# Comparing minibinder mutants against an acyltransferase

The target is an acyltransferase from Actinomycetes.

Target sequence: MVHRAYTAIRDAGAITPASPAGHEFGRLGEGAKIAFPPGAIFGEQWTEIGDHTLIGERVSISCGMWPGAELGPGSILRIGGGCSIGRGTHIVAHQSIDIGNDVFTGPYVYITDQNHVYDDPDVPIGRQWPRNNPVSIGAGSWLGTGAIILPGTRLGRQCVVAAGAVVRGEFPDHSVVAGVPARRVRGYDPEQGWHTPVITLTVERGAS

Starting binder sequence: DDDFDNDPELDAAVEEAIKDDFDEGLSLRMLKKMIKIGKRMMKENPDLTPEEAARILMDDGDKEMKAKLLEKLS

Here is the predicted structure of the unmutated complex.
Amino acid sequence: MVHRAYTAIRDAGAITPASPAGHEFGRLGEGAKIAFPPGAIFGEQWTEIGDHTLIGERVSISCGMWPGAELGPGSILRIGGGCSIGRGTHIVAHQSIDIGNDVFTGPYVYITDQNHVYDDPDVPIGRQWPRNNPVSIGAGSWLGTGAIILPGTRLGRQCVVAAGAVVRGEFPDHSVVAGVPARRVRGYDPEQGWHTPVITLTVERGAS
Amino acid sequence: DDDFDNDPELDAAVEEAIKDDFDEGLSLRMLKKMIKIGKRMMKENPDLTPEEAARILMDDGDKEMKAKLLEKLS
């Protein structure tokens, strides 16, 4: 009895296209669902979420630098259809984050297009604009548990980001990316199949 | 997308009613996706063990899900 009551409350608290909270989004597609309880959600009008995307509990979505900021026309965060966003994940979009269709993340993934800028008392506030770099994650990609996707990251289609990886930079389709800082550890070529890319080391030899 | 439109909904609803789970839809999607990716990785990398594939895809935080994944990859 208690379990069925809890399930009913949880289901009633989810955000769907029919929910009042769902109407705040720039788009919340047919069949999309944000699980109860949500994390912190801010900037919904600049967020688009495609059809049948499921977003887990305590996922936080922040669009924009502050409440009331003019972000221009269109969306800042776009999440495609058929995605699955793991519980506790944080997505912080200030300029552009584009997540393709059928992208899956494990729990506690962090995705941001904003670089942190340390305040310097000798530099005027107007000259310390945040340095945002767009993020794109290609369709069909997997982001492992605890992965961190840093500003400027461009992942191709069907990439695999290993659990715990800290990712920055550009990676072609079908890459397996791992480590802190992350490196491409596998690549796919239609003619060669999966292969280990050649790692070129910059050798620094000390003069003695 | 096909996961919602093509599922035998009645049969799945009976199975889910027996196995009460708060994140049933999302957890099942995740498991299916991890199995697909893991099997593909092992097929293309014969030296990759099921344990290594599972470790790439998820950490140890969800021991039940990891055990299910490992069973399906083994």

All structures and binding outcomes here are computed predictions, not measurements.

## Mutant 1

Is pairing the binder mutations M34Y and E44W harmful or helpful?

Prediction: Very harmful, apparently, so the starting design remains the running best. In the binder's second helix, M34 rests against target W142 and E44 against target W194. With aromatic rings at both positions, the mutant has no reliable modeled placement. Crowding is a possible cause, but neither mutation is tested alone.

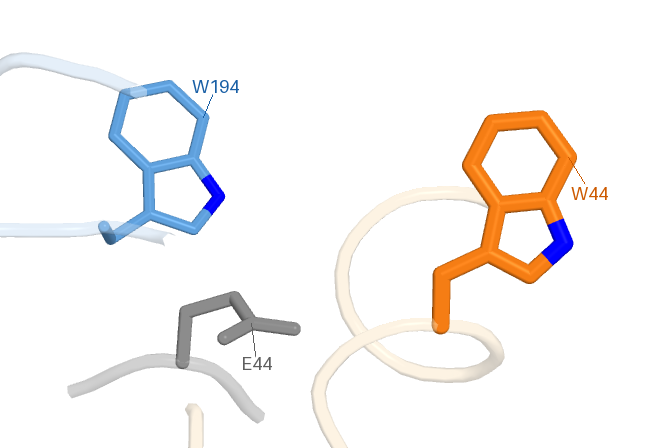
E44W near target W194, overlaid on the earlier pose, with the old side chain gray, the new one orange and target residues blue. In every panel, a dashed line is a polar contact in that particular model; some don't hold up in repeat predictions, and the text doesn't count them.

## Mutant 2

How would binding shift if the binder took on D20N and D23E?

Prediction: It would probably strengthen greatly, and this mutant becomes the running best. Neither aspartate has a steady target partner. N20 only grazes target T7, but E23 lies against target E57 and hydrogen-bonds to its backbone. Glutamate's extra reach may outweigh the repulsion between like charges.

The binder also shifts, bringing its F22 against target K33, A35 and L54, while its R29 loses a hydrogen bond to the backbone of target C83.

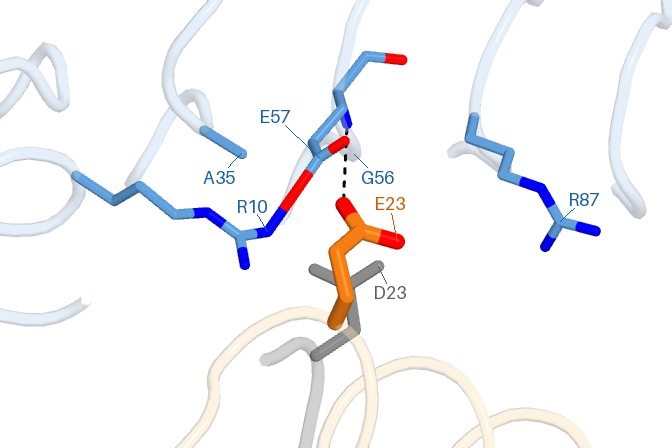
D23E with target R10, G56, E57 and R87.

## Mutant 3

Do M30K and L57M bring about stronger binding than that of the running best?

Prediction: No, modeled binding weakens sharply, and neither is kept. Binder M30 sits among target S84, F104, T105 and W142, whereas K30 retains only W142. In the third helix, M57 preserves leucine's packing and backbone hydrogen bond with target W142. The likelier problem is therefore lysine's charge in a largely nonpolar site.

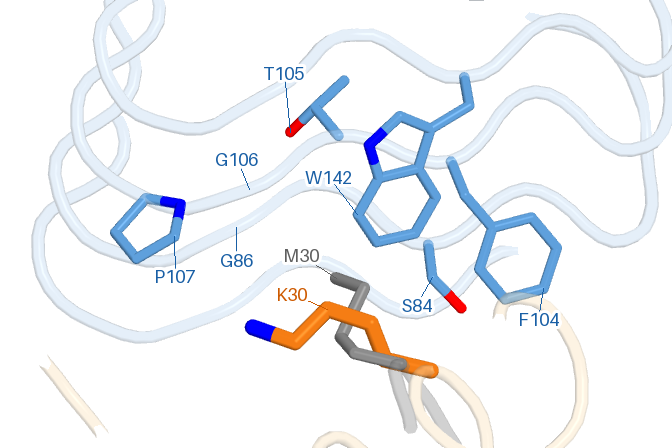
M30K with target S84, F104, T105 and W142.

## Mutant 4

I'm deciding whether to order the R40K, N45V, D59S mutant. Is it expected to bind better or worse than the running best?

Prediction: Far worse, so the running best stands. Binder R40 hydrogen-bonds to target Q158, while the binder's loop residues N45 and D59 touch target R186 and T145, respectively. The mutant cannot be placed with confidence, leaving it unclear which substitution matters.

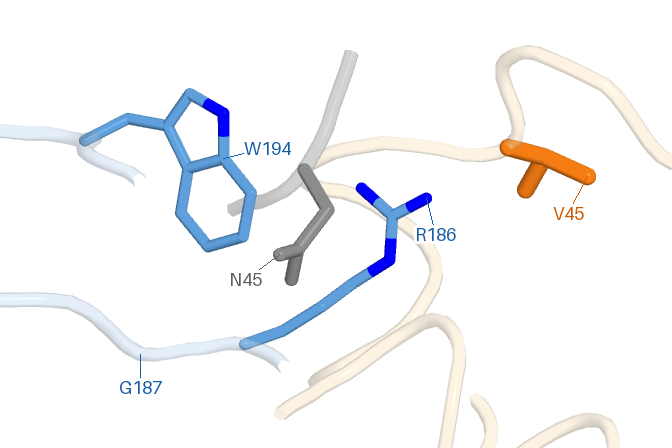
N45V overlaid on the earlier pose, with target R186, G187 and W194.

## Mutant 5

If M34I, R40L and L48F were the only differences from the running best, would binding remain the same?

Prediction: No, computed binding would fall steeply, and all three are dropped. I34 still meets target W142, and F48, in a loop, adds target W194 to that position's contact with target R186. L40 cannot form arginine's hydrogen bond to target Q158 and only brushes W194. Binder M30 also loses target F104. These losses may contribute, but no single mutation can be blamed.

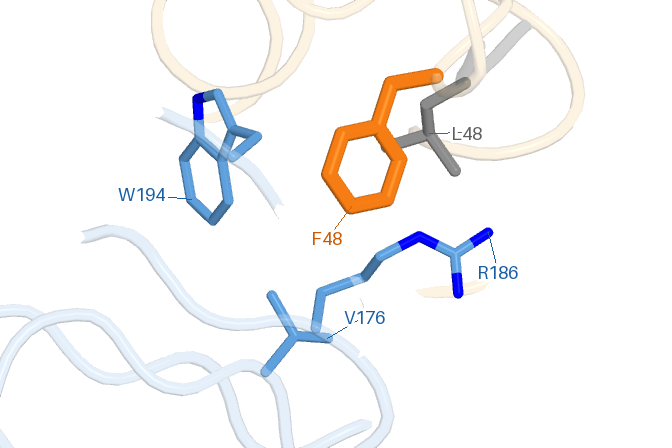
L48F with target V176, R186 and W194.

## Mutant 6

If F22N and D47Y were made, would you call the result a stronger or weaker binder?

Prediction: Weaker in the model, so neither carries forward. The F22 ring covers target K33, A35 and L54, while the small, polar N22 reaches only target K33. Binder R29 and M30 both lose target F104.

In the loop, Y47 trades a glancing contact with target R186 for packing against Y188 and P190, and binder L48 and E52 also engage target Y188. These gains seem insufficient to compensate.

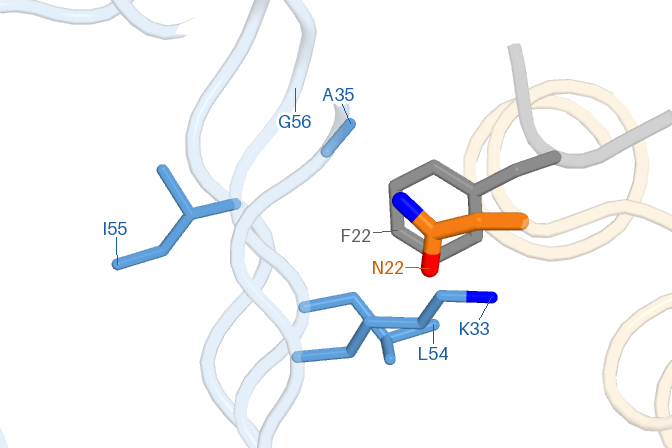
F22N with target K33, A35 and L54.

## Mutant 7

Is combining N20I with R40L harmful or helpful?

Prediction: Neither, apparently, and the running best is unchanged. Binder position 20 skims target T7 with either side chain. L40 exchanges the hydrogen bond to target Q158 for nonpolar contact with target L201, while binder E44 and N45 pick up target T202 and I199. This suggests that R40L alone does not explain mutant 5.

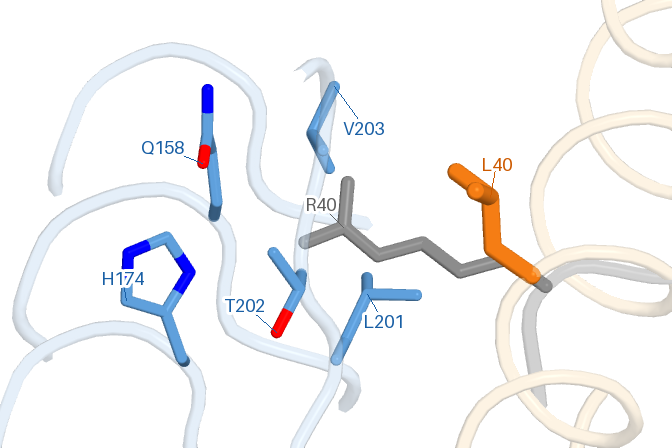
R40L with target Q158, L201 and T202.

## Mutant 8

How would binding shift if the binder took on L26F and K33M?

Prediction: It would likely weaken, so both are set aside. In the second helix, F26 keeps leucine's target partners, L54 and S84, and adds G56, I85 and G86. M33 touches target F104, as lysine does. However, binder E23 loses its packing and hydrogen bond with target E57, perhaps because the larger ring disturbs the neighboring fit.

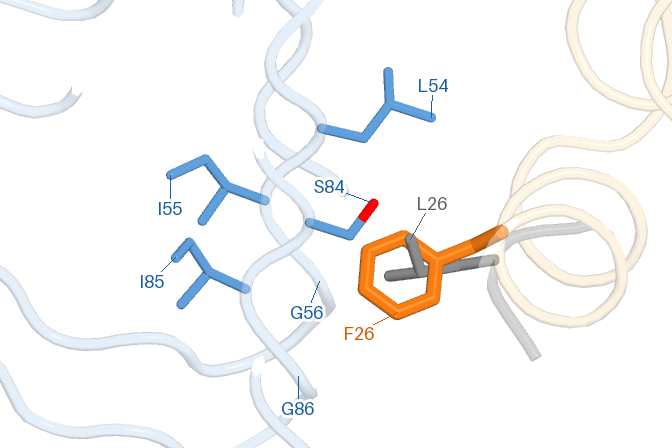
L26F with target L54, G56, S84, I85 and G86.

## Mutant 9

Do D21I, K33M and L57K give stronger binding than the running best has?

Prediction: No, expected binding is much weaker, and none is retained. Before mutation, binder D21 grazes target R10, binder K33 meets target F104, and binder L57 lies against target W142. Afterward, no dependable arrangement emerges. Replacing a nonpolar partner of W142 with a charged one may hurt, though the three effects cannot be separated.

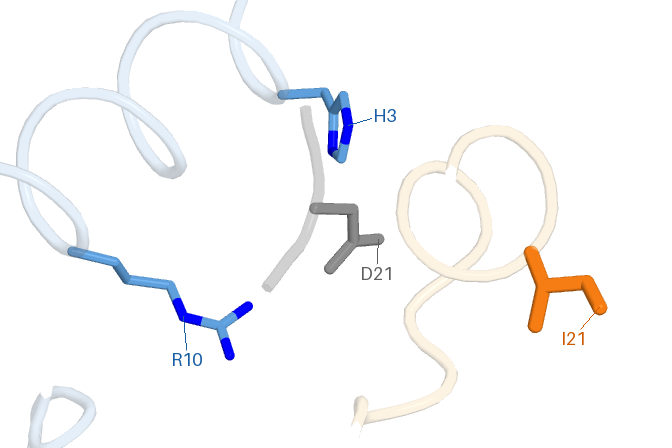
D21I overlaid on the earlier pose, with target H3 and R10.

## Mutant 10

I'm considering ordering the F22Y, E44D mutant. Should I expect it to bind better or worse than the running best?

Prediction: Better; modeled binding improves, making this the running best. Y22 preserves the ring's contacts with target K33, A35 and L54, adds I55, and hydrogen-bonds to the backbones of target K33 and I55. The shorter D44 leaves target Y188 and scarcely reaches W194. Binder M30 loses target F104, and binder R40 its bond to target Q158. Tyrosine's hydroxyl plausibly supplies the gain, although it is not tested separately.

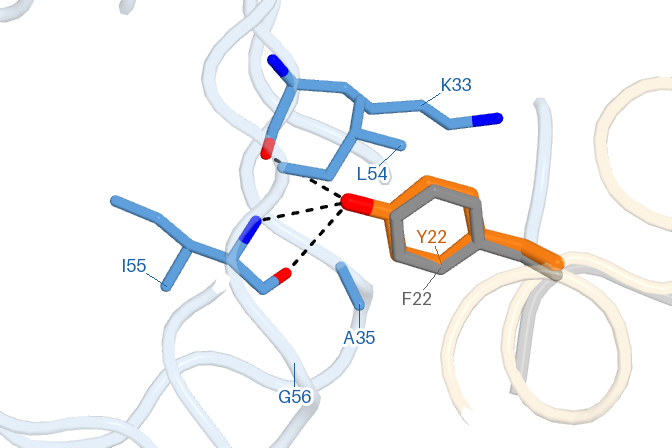
F22Y with target K33, A35, L54 and I55.

## Mutant 11

If R29I, K33F and I37F were the only changes to the running best, would binding stay the same?

Prediction: No, it is expected to decrease greatly, so none is adopted. Binder R29 lies along target L54 and F104 and hydrogen-bonds to target S84 and the G82 backbone. I29, lacking a polar tip, keeps only F104.

F33 retains target F104 but loses W142, while F37 keeps target W142 and adds V160. The binder shifts, and its L26 and M30 leave target S84. Added hydrophobic bulk seems a poor substitute for arginine's hydrogen bonds.

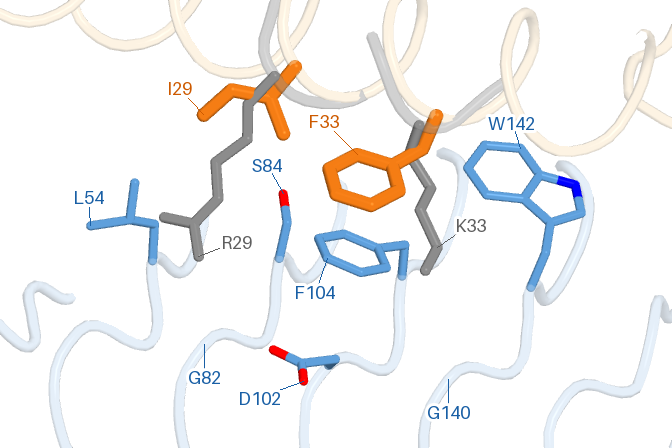
Binder R29I and K33F with target L54, G82, S84, F104 and W142.

## Mutant 12

With L26I and K33M, would you call the binder stronger or weaker?

Prediction: Much weaker in the model, and the running best holds. I26 keeps target L54 but loses S84, and M33 keeps target F104 but loses W142. Isoleucine branches nearer the backbone than leucine, and methionine lacks lysine's charge, which can attract aromatic rings. Either difference could matter.

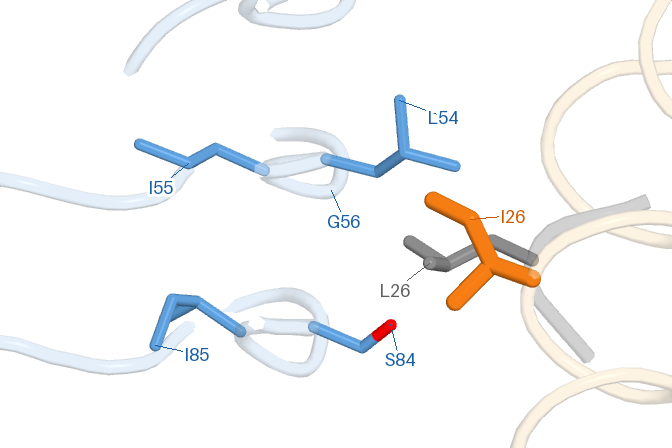
L26I with target L54, G56 and S84.

## Mutant 13

Is the combination of I18L, K19E and D59G harmful or helpful?

Prediction: Helpful, apparently, and all three enter the running best. In the first helix, L18 maintains contact with target L54, and position 19 still has no steady partner. In the loop, G59 gives up packing against target T145 and just brushes A163, while binder M58 gains a backbone hydrogen bond to T145. Glycine's flexibility may allow that bond, though its contribution is not isolated. Binder M30 regains target F104, while binder L26 loses target L54 and S84.

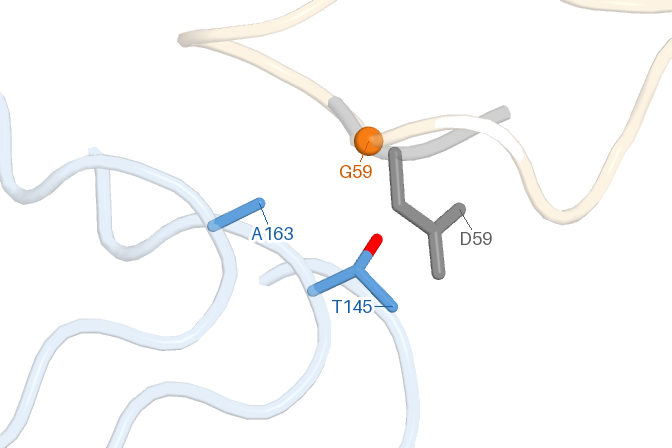
D59G with target T145 and A163.

## Mutant 14

How would binding shift if the binder acquired K33L and L57Y?

Prediction: It would likely weaken severely, so both are discarded. Binder K33 spans target F104 and W142, and binder L57 both packs against W142 and bonds to it through the backbone. The mutant has no trustworthy modeled position. A shorter side chain at 33 or a bulkier one at 57 might spoil this fit.

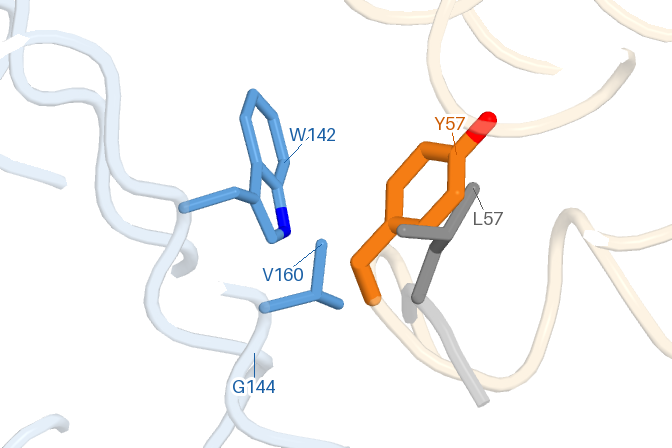
L57Y overlaid on the earlier pose, with target W142, G144 and V160.

## Mutant 15

Do the binder mutations K33I and D47L bring about stronger binding than that of the running best?

Prediction: No, computed binding drops sharply, and neither is kept. I33 still touches target F104 and W142, and L47 grazes target Y188 and P190, where aspartate makes no steady contact. Binder L26 regains target L54, but binder R29 and M30 both lose target F104. Looser packing there may contribute, although the contacts do not fully explain so large a drop.

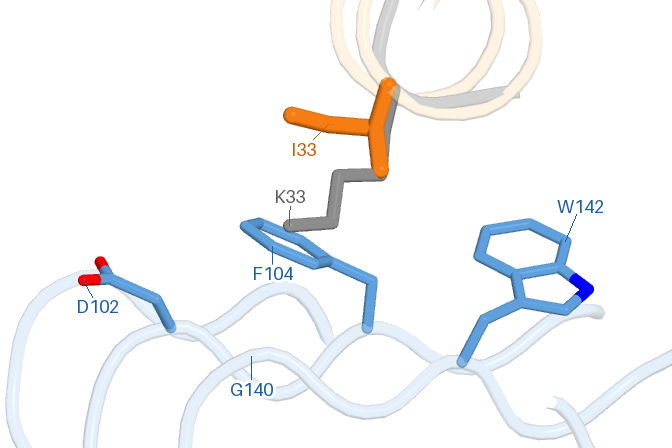
Binder K33I with target D102, F104 and W142.

## What the predictions favor

Mutant 13 is the overall best, with predicted binding far better than that of the starting design and a confidently modeled interface. It carries I18L, K19E, D20N, F22Y, D23E, E44D and D59G.

Final binder sequence: DDDFDNDPELDAAVEEALENDYEEGLSLRMLKKMIKIGKRMMKDNPDLTPEEAARILMGDGDKEMKAKLLEKLS

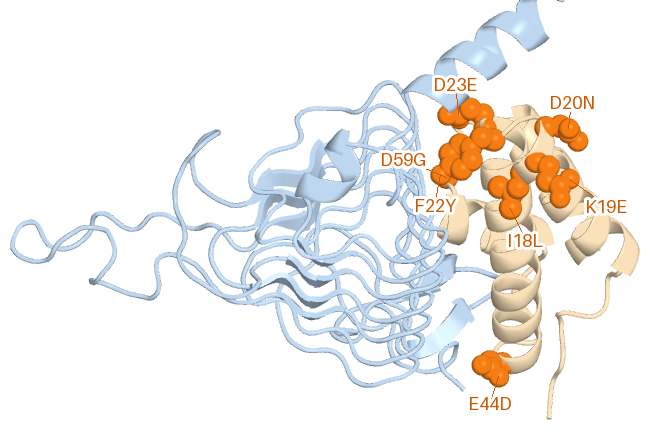
The whole final complex, with the target pale blue, the binder pale orange and side chains that differ from the start as orange spheres.

The binder's second helix carries most of the interface. The predictions favor tyrosine at 22, covering target A35 and L54 while bonding to nearby backbone, and glutamate at 23 beside target E57. Arginine at 29 supplies hydrogen bonds to target S84 and the backbones of H52, G82 and C83.

Around target F104 and W142, they favor methionine at binder position 30 and lysine at 33, with the binder's nonpolar M34, I37 and L57 also meeting W142. The backbone of binder residues 56 to 58 bonds to target A163, W142 and T145, and glycine suits position 59. Leucine is preferred at 26, despite having no steady contact in the final model.

The predictions argue against a charge at binder position 30 or 57, a small polar residue at 22, hydrophobic replacements at 29 or 33, and extra aromatic bulk around target W142. Each caution rests on mutants with several mutations, so each remains an inference.